A protein surface that mixes greasy side chains with charged ones sets a binder two tasks at once: covering the hydrocarbon, and leaving the charges either paired or wet. The largely helical site considered here, on the DnaA-homolog protein Hda from Gammaproteobacteria, posed that problem to a 63-residue minibinder.

Target sequence: MASRLDWGQIYKLQPLSDEDKLQALQLRARLRGFEMPEDVCRFLLKRLDREMRSLFMTLDQLDRASITAQRKLTIPFVKEILKL

Starting binder: HLSRRERLEALLDALDDFMIKFSQGKDRSRIVQKVKNMLKREKDPELRNKIKMVLKLFKKLMQ

Computed backbone of the complex, before any changes:
Amino acid sequence: MASRLDWGQIYKLQPLSDEDKLQALQLRARLRGFEMPEDVCRFLLKRLDREMRSLFMTLDQLDRASITAQRKLTIPFVKEILKL
Amino acid sequence: HLSRRERLEALLDALDDFMIKFSQGKDRSRIVQKVKNMLKREKDPELRNKIKMVLKLFKKLMQ
């Protein structure tokens, strides 16, 4: 319990917040020419708990899958691609 | 004399490198300067806007 109660302080001291990760993911997608919906980005951050390098690779995977399937990036579609 | 596509890829690489180093608590000053230099040299209006968007994020994260 003590370590969980301290997460607020530890989180505050961490160099990169979830909101910063969200902004970076959405910006990276826009630079590539596609849009990552906010709900999909938040879902990825909650479910994957991965380093930025892995998140960027996942972003590229989802972009390719969306183009191939001609489907929008929605949470159900993302679950299918990532087998969640 | 990089192509437009190569210059865009260099920008994406710089963004990736910055975010990875930021998450690791490592120095990012060289990456910021590299992207600032990219903006100084870039003539394409669309790519200039993309570089500015990247620098805006860097500035926010370094505050």
């Amino acid at each position: 319990m003590a370590s969980r109660l301290d997460w607020g302080q530890i989180y505050k001291l961490q160099p990169l917040s979830d909101e910063d990760k969200l902004q970076a993911l959405q910006l990276r997608a826009r630079l590539r020419g596609f849009e990552m919906p906010e709900d999909v980005c938040r879902f990825l951050l909650k479910r994957l708990d991965r380093e930025m390098r892995s998140l960027f690779m996942t972003l590229d995977q989802l972009d390719r899958a969306s183009i191939t399937a001609q489907r929008k990036l929605t949470i159900p579609f993302v679950k299918e691609i990532l087998k969640l | 004399h990089l192509s437009r596509r190569e210059r865009l890829e260099a920008l994406l690489d710089a963004l990736d490198d910055f975010m990875i180093k930021f998450s690791q608590g490592k120095d990012r000053s060289r990456i910021v300067q590299k992207v600032k230099n990219m903006l100084k040299r870039e003539k394409d209006p669309e790519l200039r806007n993309k570089i500015k968007m990247v620098l805006k994020l860097f500035k926010k994260l370094m505050q």

Every structure and outcome below was computed, and nothing was measured. The binder met the target through its first and third helices, and each variant was built on the running best, initially the starting design, and compared with it.

The binder was first altered by Lys60Leu, replacing a helix 3 lysine that lay against the target's Gln23 and hydrogen-bonded to it. Its predicted grip was thereby loosened. The leucine only grazed Gln23 and had no polar group to offer, which suggested that this position benefited from a hydrogen-bonding side chain.

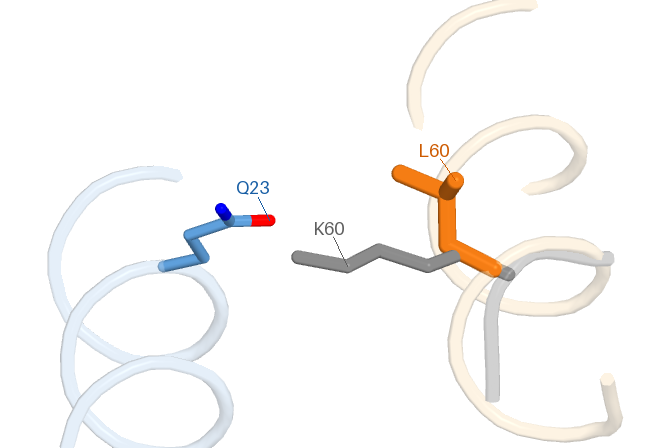
Lys60Leu beside target Gln23, with the old binder laid onto the new pose, the old side chain gray, the new one orange and target residues blue. Here and below, any dashes link polar atoms that lie close in one sampled model; some don't hold up in repeat predictions, and the text doesn't count them.

Leu12Tyr and Lys50Tyr came together. In helix 1, Leu12 had touched target Leu31 and Arg32; in helix 3, Lys50 had rested on Leu31 and hydrogen-bonded to its backbone. Modelled in complex, this variant seemed a far weaker binder. Tyr12 gained a hydrogen bond to target Arg28, but Tyr50 lacked the backbone bond, the pose shifted, and binder Asp16 and Met19 lost packing contacts. One or both rings may have been too bulky for the original fit.

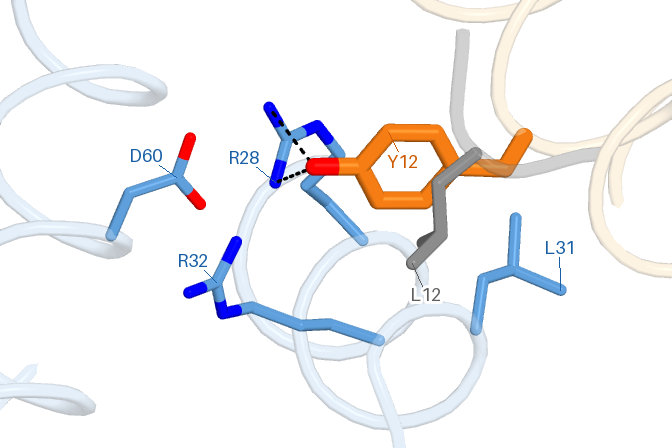
Leu12Tyr with target Arg28, Leu31, Arg32 and Asp60.

Leu12Tyr, at the same spot against target Leu31 and Arg32, was next paired with Met53Val, which shortened a helix 3 residue lying on target Leu27. With both introduced, the computed verdict was severe impairment. No reliable pose emerged, so contacts could not explain it. Tyrosine at 12 was common to both large setbacks and thus suspect, though it was not tested alone.

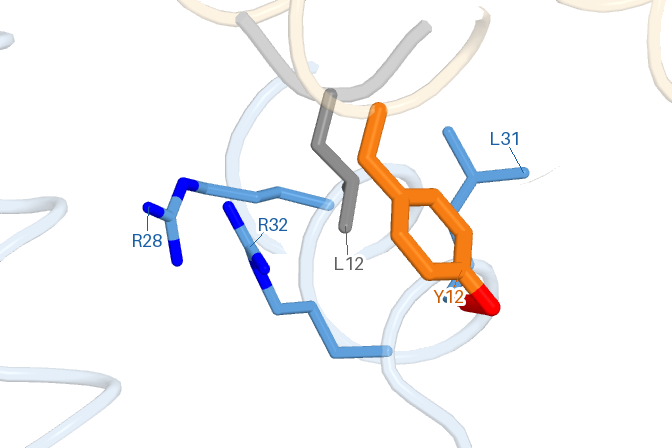
Leu12Tyr with target Arg28, Leu31 and Arg32.

Leu12Val and Lys50Met placed nonaromatic side chains at two positions that had gripped target Leu31. The binder bearing them was predicted to engage about as tightly as the running best, which stayed in place. Val12 touched target Arg28, Leu31 and Arg32, while Met50 met Leu31 without the backbone hydrogen bond, and nearby helix 1 contacts were reshuffled. That bond appeared dispensable, at least in this combination.

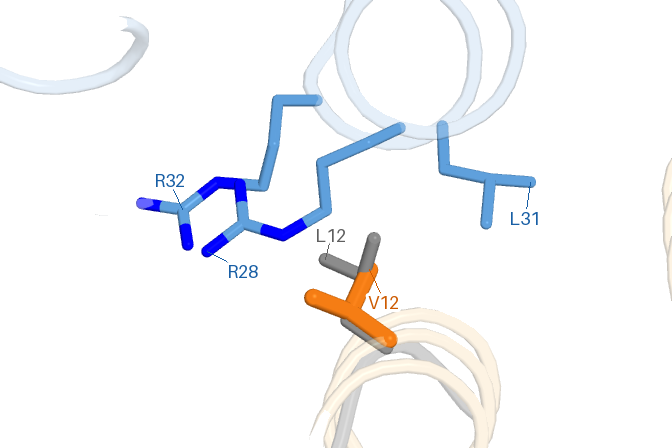
Leu12Val with target Arg28, Leu31 and Arg32.

Leu15Phe enlarged a helix 1 residue that had contacted target Leu27 and Arg28. It was a gain for predicted binding and was carried forward. Phenylalanine kept both partners and also reached target Ala24, Leu31 and Phe56, while binder Leu12 picked up Arg28. The ring probably filled a largely hydrophobic hollow that leucine had left partly empty.

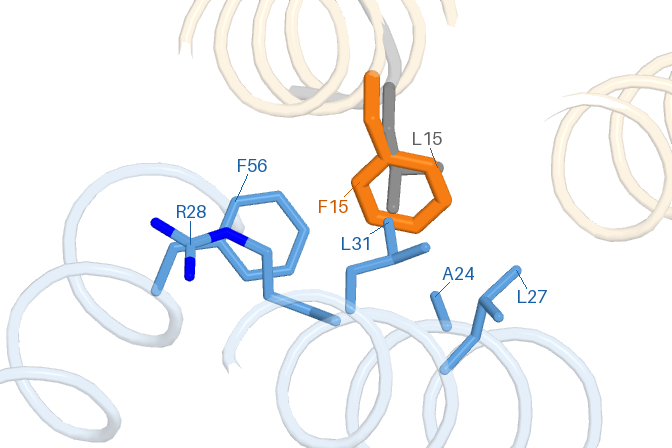
Leu15Phe among target Ala24, Leu27, Arg28, Leu31 and Phe56.

The new running best was altered by Phe15Trp, expanding the ring that lay among those target residues. Its modelled grip was greatly loosened. Tryptophan retained the same partners, but its neighbours suffered: binder Glu9 lost a salt bridge to target Arg32, Leu12 lost contact with that arginine, and Asp16 stopped packing against target Arg28. The larger indole may have wedged this stretch of helix away.

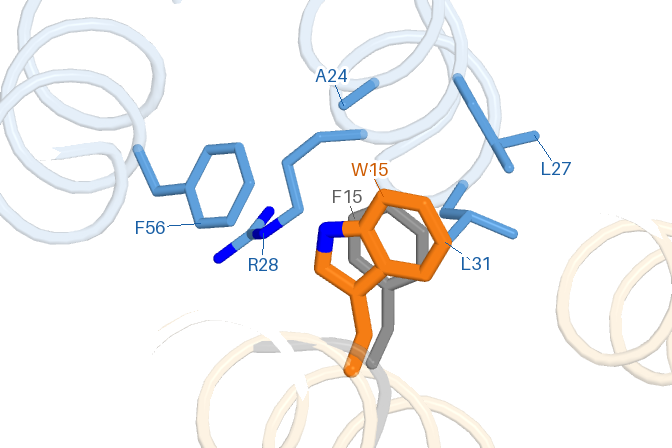
Phe15Trp among target Ala24, Leu27, Arg28, Leu31 and Phe56.

Asp16Glu was combined with Met53Leu. Asp16, in helix 1, had formed a salt bridge with target Arg28 and leaned on both it and Phe56, while Met53 had touched target Leu27. In the model, this variant seemed a weaker binder. Both replacements kept their predecessors' contacts, which therefore offered no explanation, and neither mutation could be singled out.

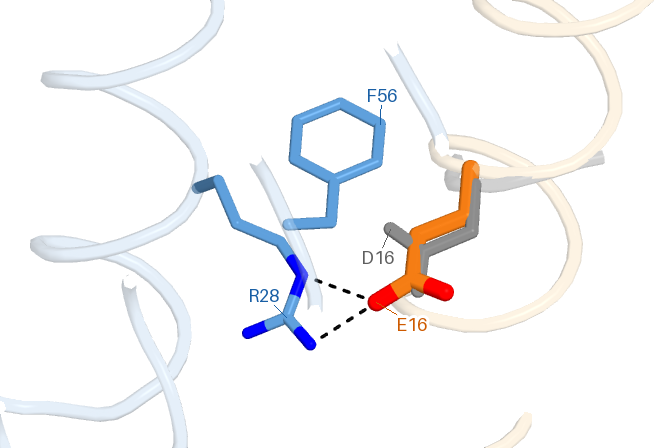
Asp16Glu with target Arg28 and Phe56.

Lys60His replaced a lysine that, in the running best, made a salt bridge to target Asp20 as well as its hydrogen bond to Gln23. The computed verdict was essentially no change, and lysine stayed. Histidine hydrogen-bonded to Asp20 instead. Set beside the leucine result, this implied that a polar contact here mattered more than its exact form.

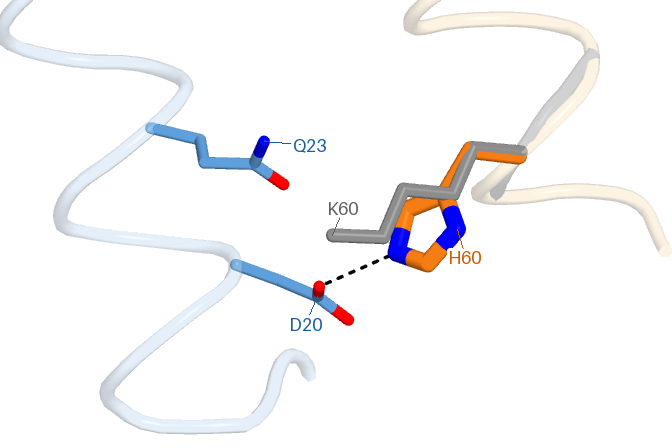
Lys60His with target Asp20 and Gln23.

Met19Leu and Phe22Ile changed two helix 1 residues that had touched target Leu16, with Met19 also reaching Ala24 and Phe56. The binder bearing both was expected to engage about as tightly as the running best, and they were not kept. Leu19 let go of target Leu16, Ile22 still covered it, and binder Lys60 lost its salt bridge. This patch apparently accepted more than one arrangement of hydrophobic side chains.

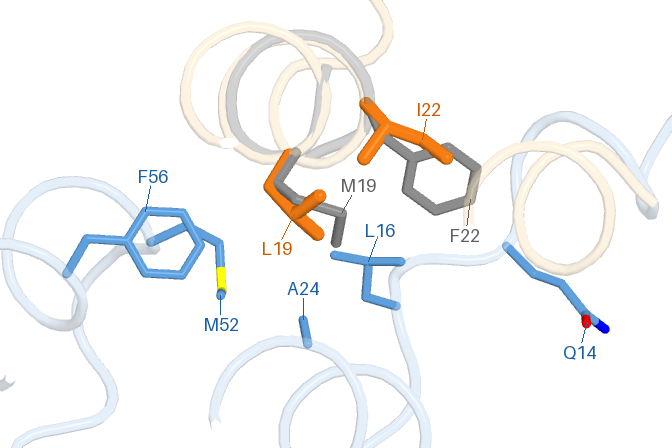
Met19Leu and Phe22Ile with target Gln14, Leu16, Ala24, Met52 and Phe56.

Asp16Arg reversed the charge that had paired with target Arg28, while Met53Phe put a ring where methionine had met target Leu27. The pair was a large loss for predicted binding. Arg16 touched target Phe56 but formed no salt bridge, Phe53 scarcely reached Leu27, and binder Glu9 lost its bridge to Arg32, although Leu12 and Met19 found new contacts. Repulsion between binder Arg16 and target Arg28 was a plausible cause, but Phe53 may have contributed.

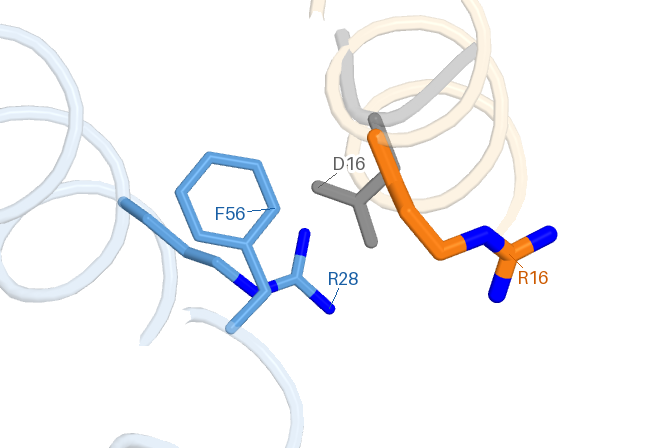
Asp16Arg with target Arg28 and Phe56.

The binder was then altered by Leu61Met, near the end of helix 3, where leucine had rested against target Leu16 and Asp20. Its computed grip was loosened. Methionine merely brushed Leu16, and binder Met19 lost contact with that residue too. Branched leucine seemed to fit this corner better than a slender, flexible chain.

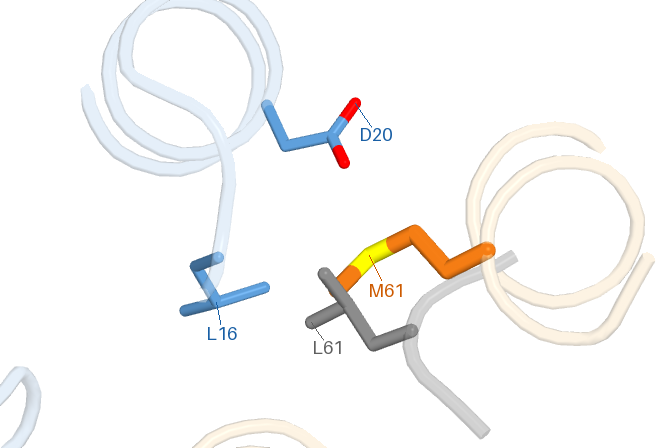
Leu61Met with target Leu16 and Asp20.

Asp16Leu exchanged the acid lying against target Arg28 and Phe56 for a hydrocarbon of similar shape. Modelled with the target, this variant appeared a far weaker binder. The leucine kept only Phe56, the pose moved, and the bridge from binder Glu9 to target Arg32 disappeared as well. Hydrophobic contact apparently could not stand in for the charge pair.

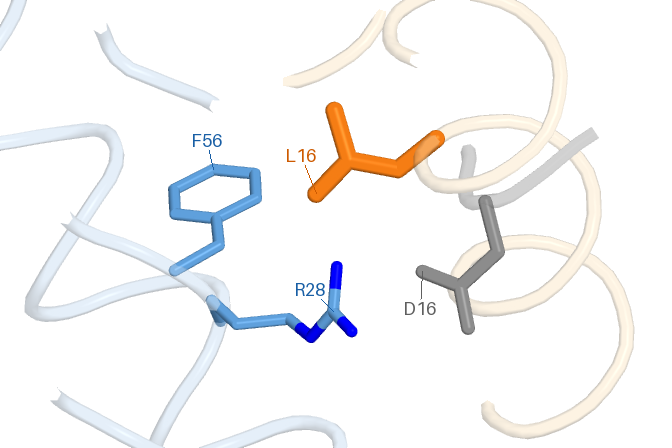
Asp16Leu with target Arg28 and Phe56, the old binder laid onto the new pose.

Leu12Gln brought a polar amide to the position that had touched target Arg28, Leu31 and Arg32. The predicted verdict was little change, so the running best stood. Glutamine retained only Arg28, and the binder lost both the Glu9 salt bridge and the hydrogen bond from Lys50. Binder Leu11 now contacted target Leu31, perhaps compensating. Losing the Glu9 bridge thus seemed insufficient to explain the large setbacks elsewhere.

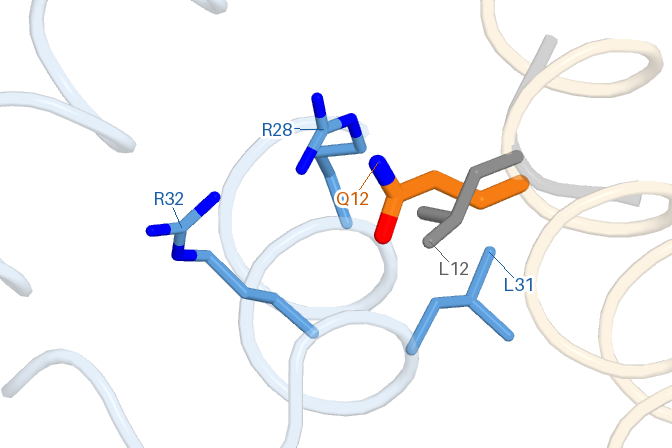
Leu12Gln with target Arg28, Leu31 and Arg32.

Asp16Tyr put a neutral aromatic ring in place of the salt-bridge partner of target Arg28. The binder bearing it was predicted to engage far less tightly than the running best. Tyrosine lay against target Arg53 and Phe56, leaving Arg28 behind, and the Glu9 bridge was again absent. As with leucine, the missing negative charge was the likeliest cause.

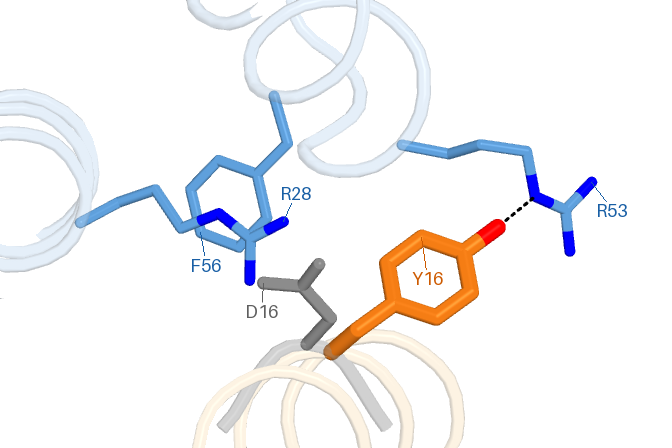
Asp16Tyr with target Arg28, Arg53 and Phe56.

Met53Gln swapped the methionine on target Leu27 for a polar chain of similar length. It was roughly binding-neutral in the prediction and was not carried forward. Glutamine still lay against Leu27, suggesting that this contact did not require a strongly hydrophobic residue.

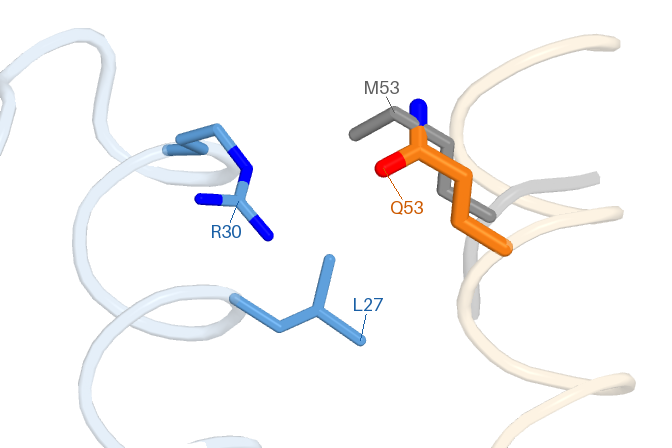
Met53Gln with target Leu27 and Arg30.

The binder was altered by Leu12Ile and Arg28Val together. Leu12 had contacted target Arg28, Leu31 and Arg32, whereas the binder's own Arg28 sat in a loop with no lasting target contact. The predicted grip was tightened, and both mutations were kept. Ile12 had the same partners as leucine, Val28 likewise made no steady contact, and binder Ile20 gained target Met52. Isoleucine's branching might have adjusted the fit, or the loop change might have acted indirectly; the contacts did not settle which.

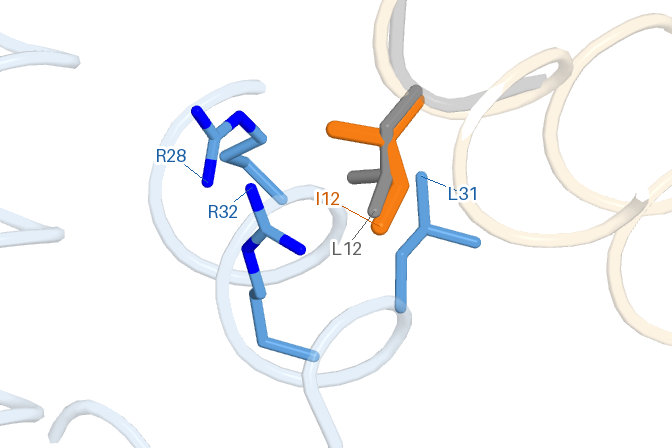
Leu12Ile with target Arg28, Leu31 and Arg32.

The overall best design thus carried Leu12Ile, Leu15Phe and Arg28Val. Its interface was modelled with confidence, and its predicted binding was far better than that of the start.

Final binder: HLSRRERLEALIDAFDDFMIKFSQGKDVSRIVQKVKNMLKREKDPELRNKIKMVLKLFKKLMQ

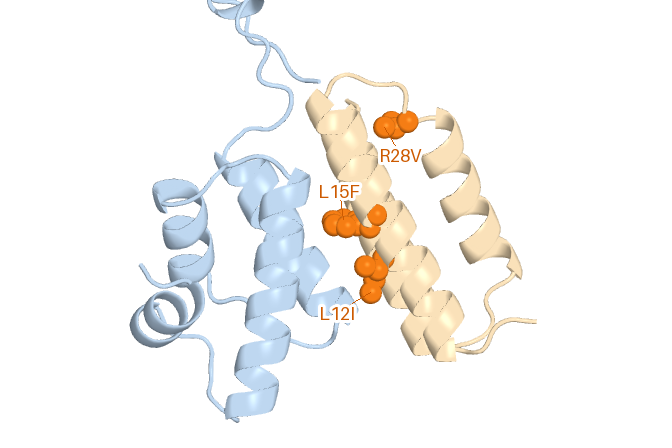
The whole final complex, with the target pale blue, the binder pale orange, and the Leu12Ile, Leu15Phe and Arg28Val side chains as orange spheres.

Above all, the predictions favored phenylalanine at binder position 15, seated among target Ala24, Leu27, Arg28, Leu31 and Phe56, and aspartate at 16, paired with target Arg28. Around that centre they favored a modestly sized residue such as isoleucine at binder position 12, hydrophobic side chains at 19 and 22, a hydrogen-bonding one at 60, and leucine at 61, while 53 accepted methionine or glutamine. They disfavored tryptophan at 15, leucine at 60, methionine at 61, and both combinations containing tyrosine at 12. Every variant that replaced Asp16 fared worse, and those that removed its negative charge fared far worse.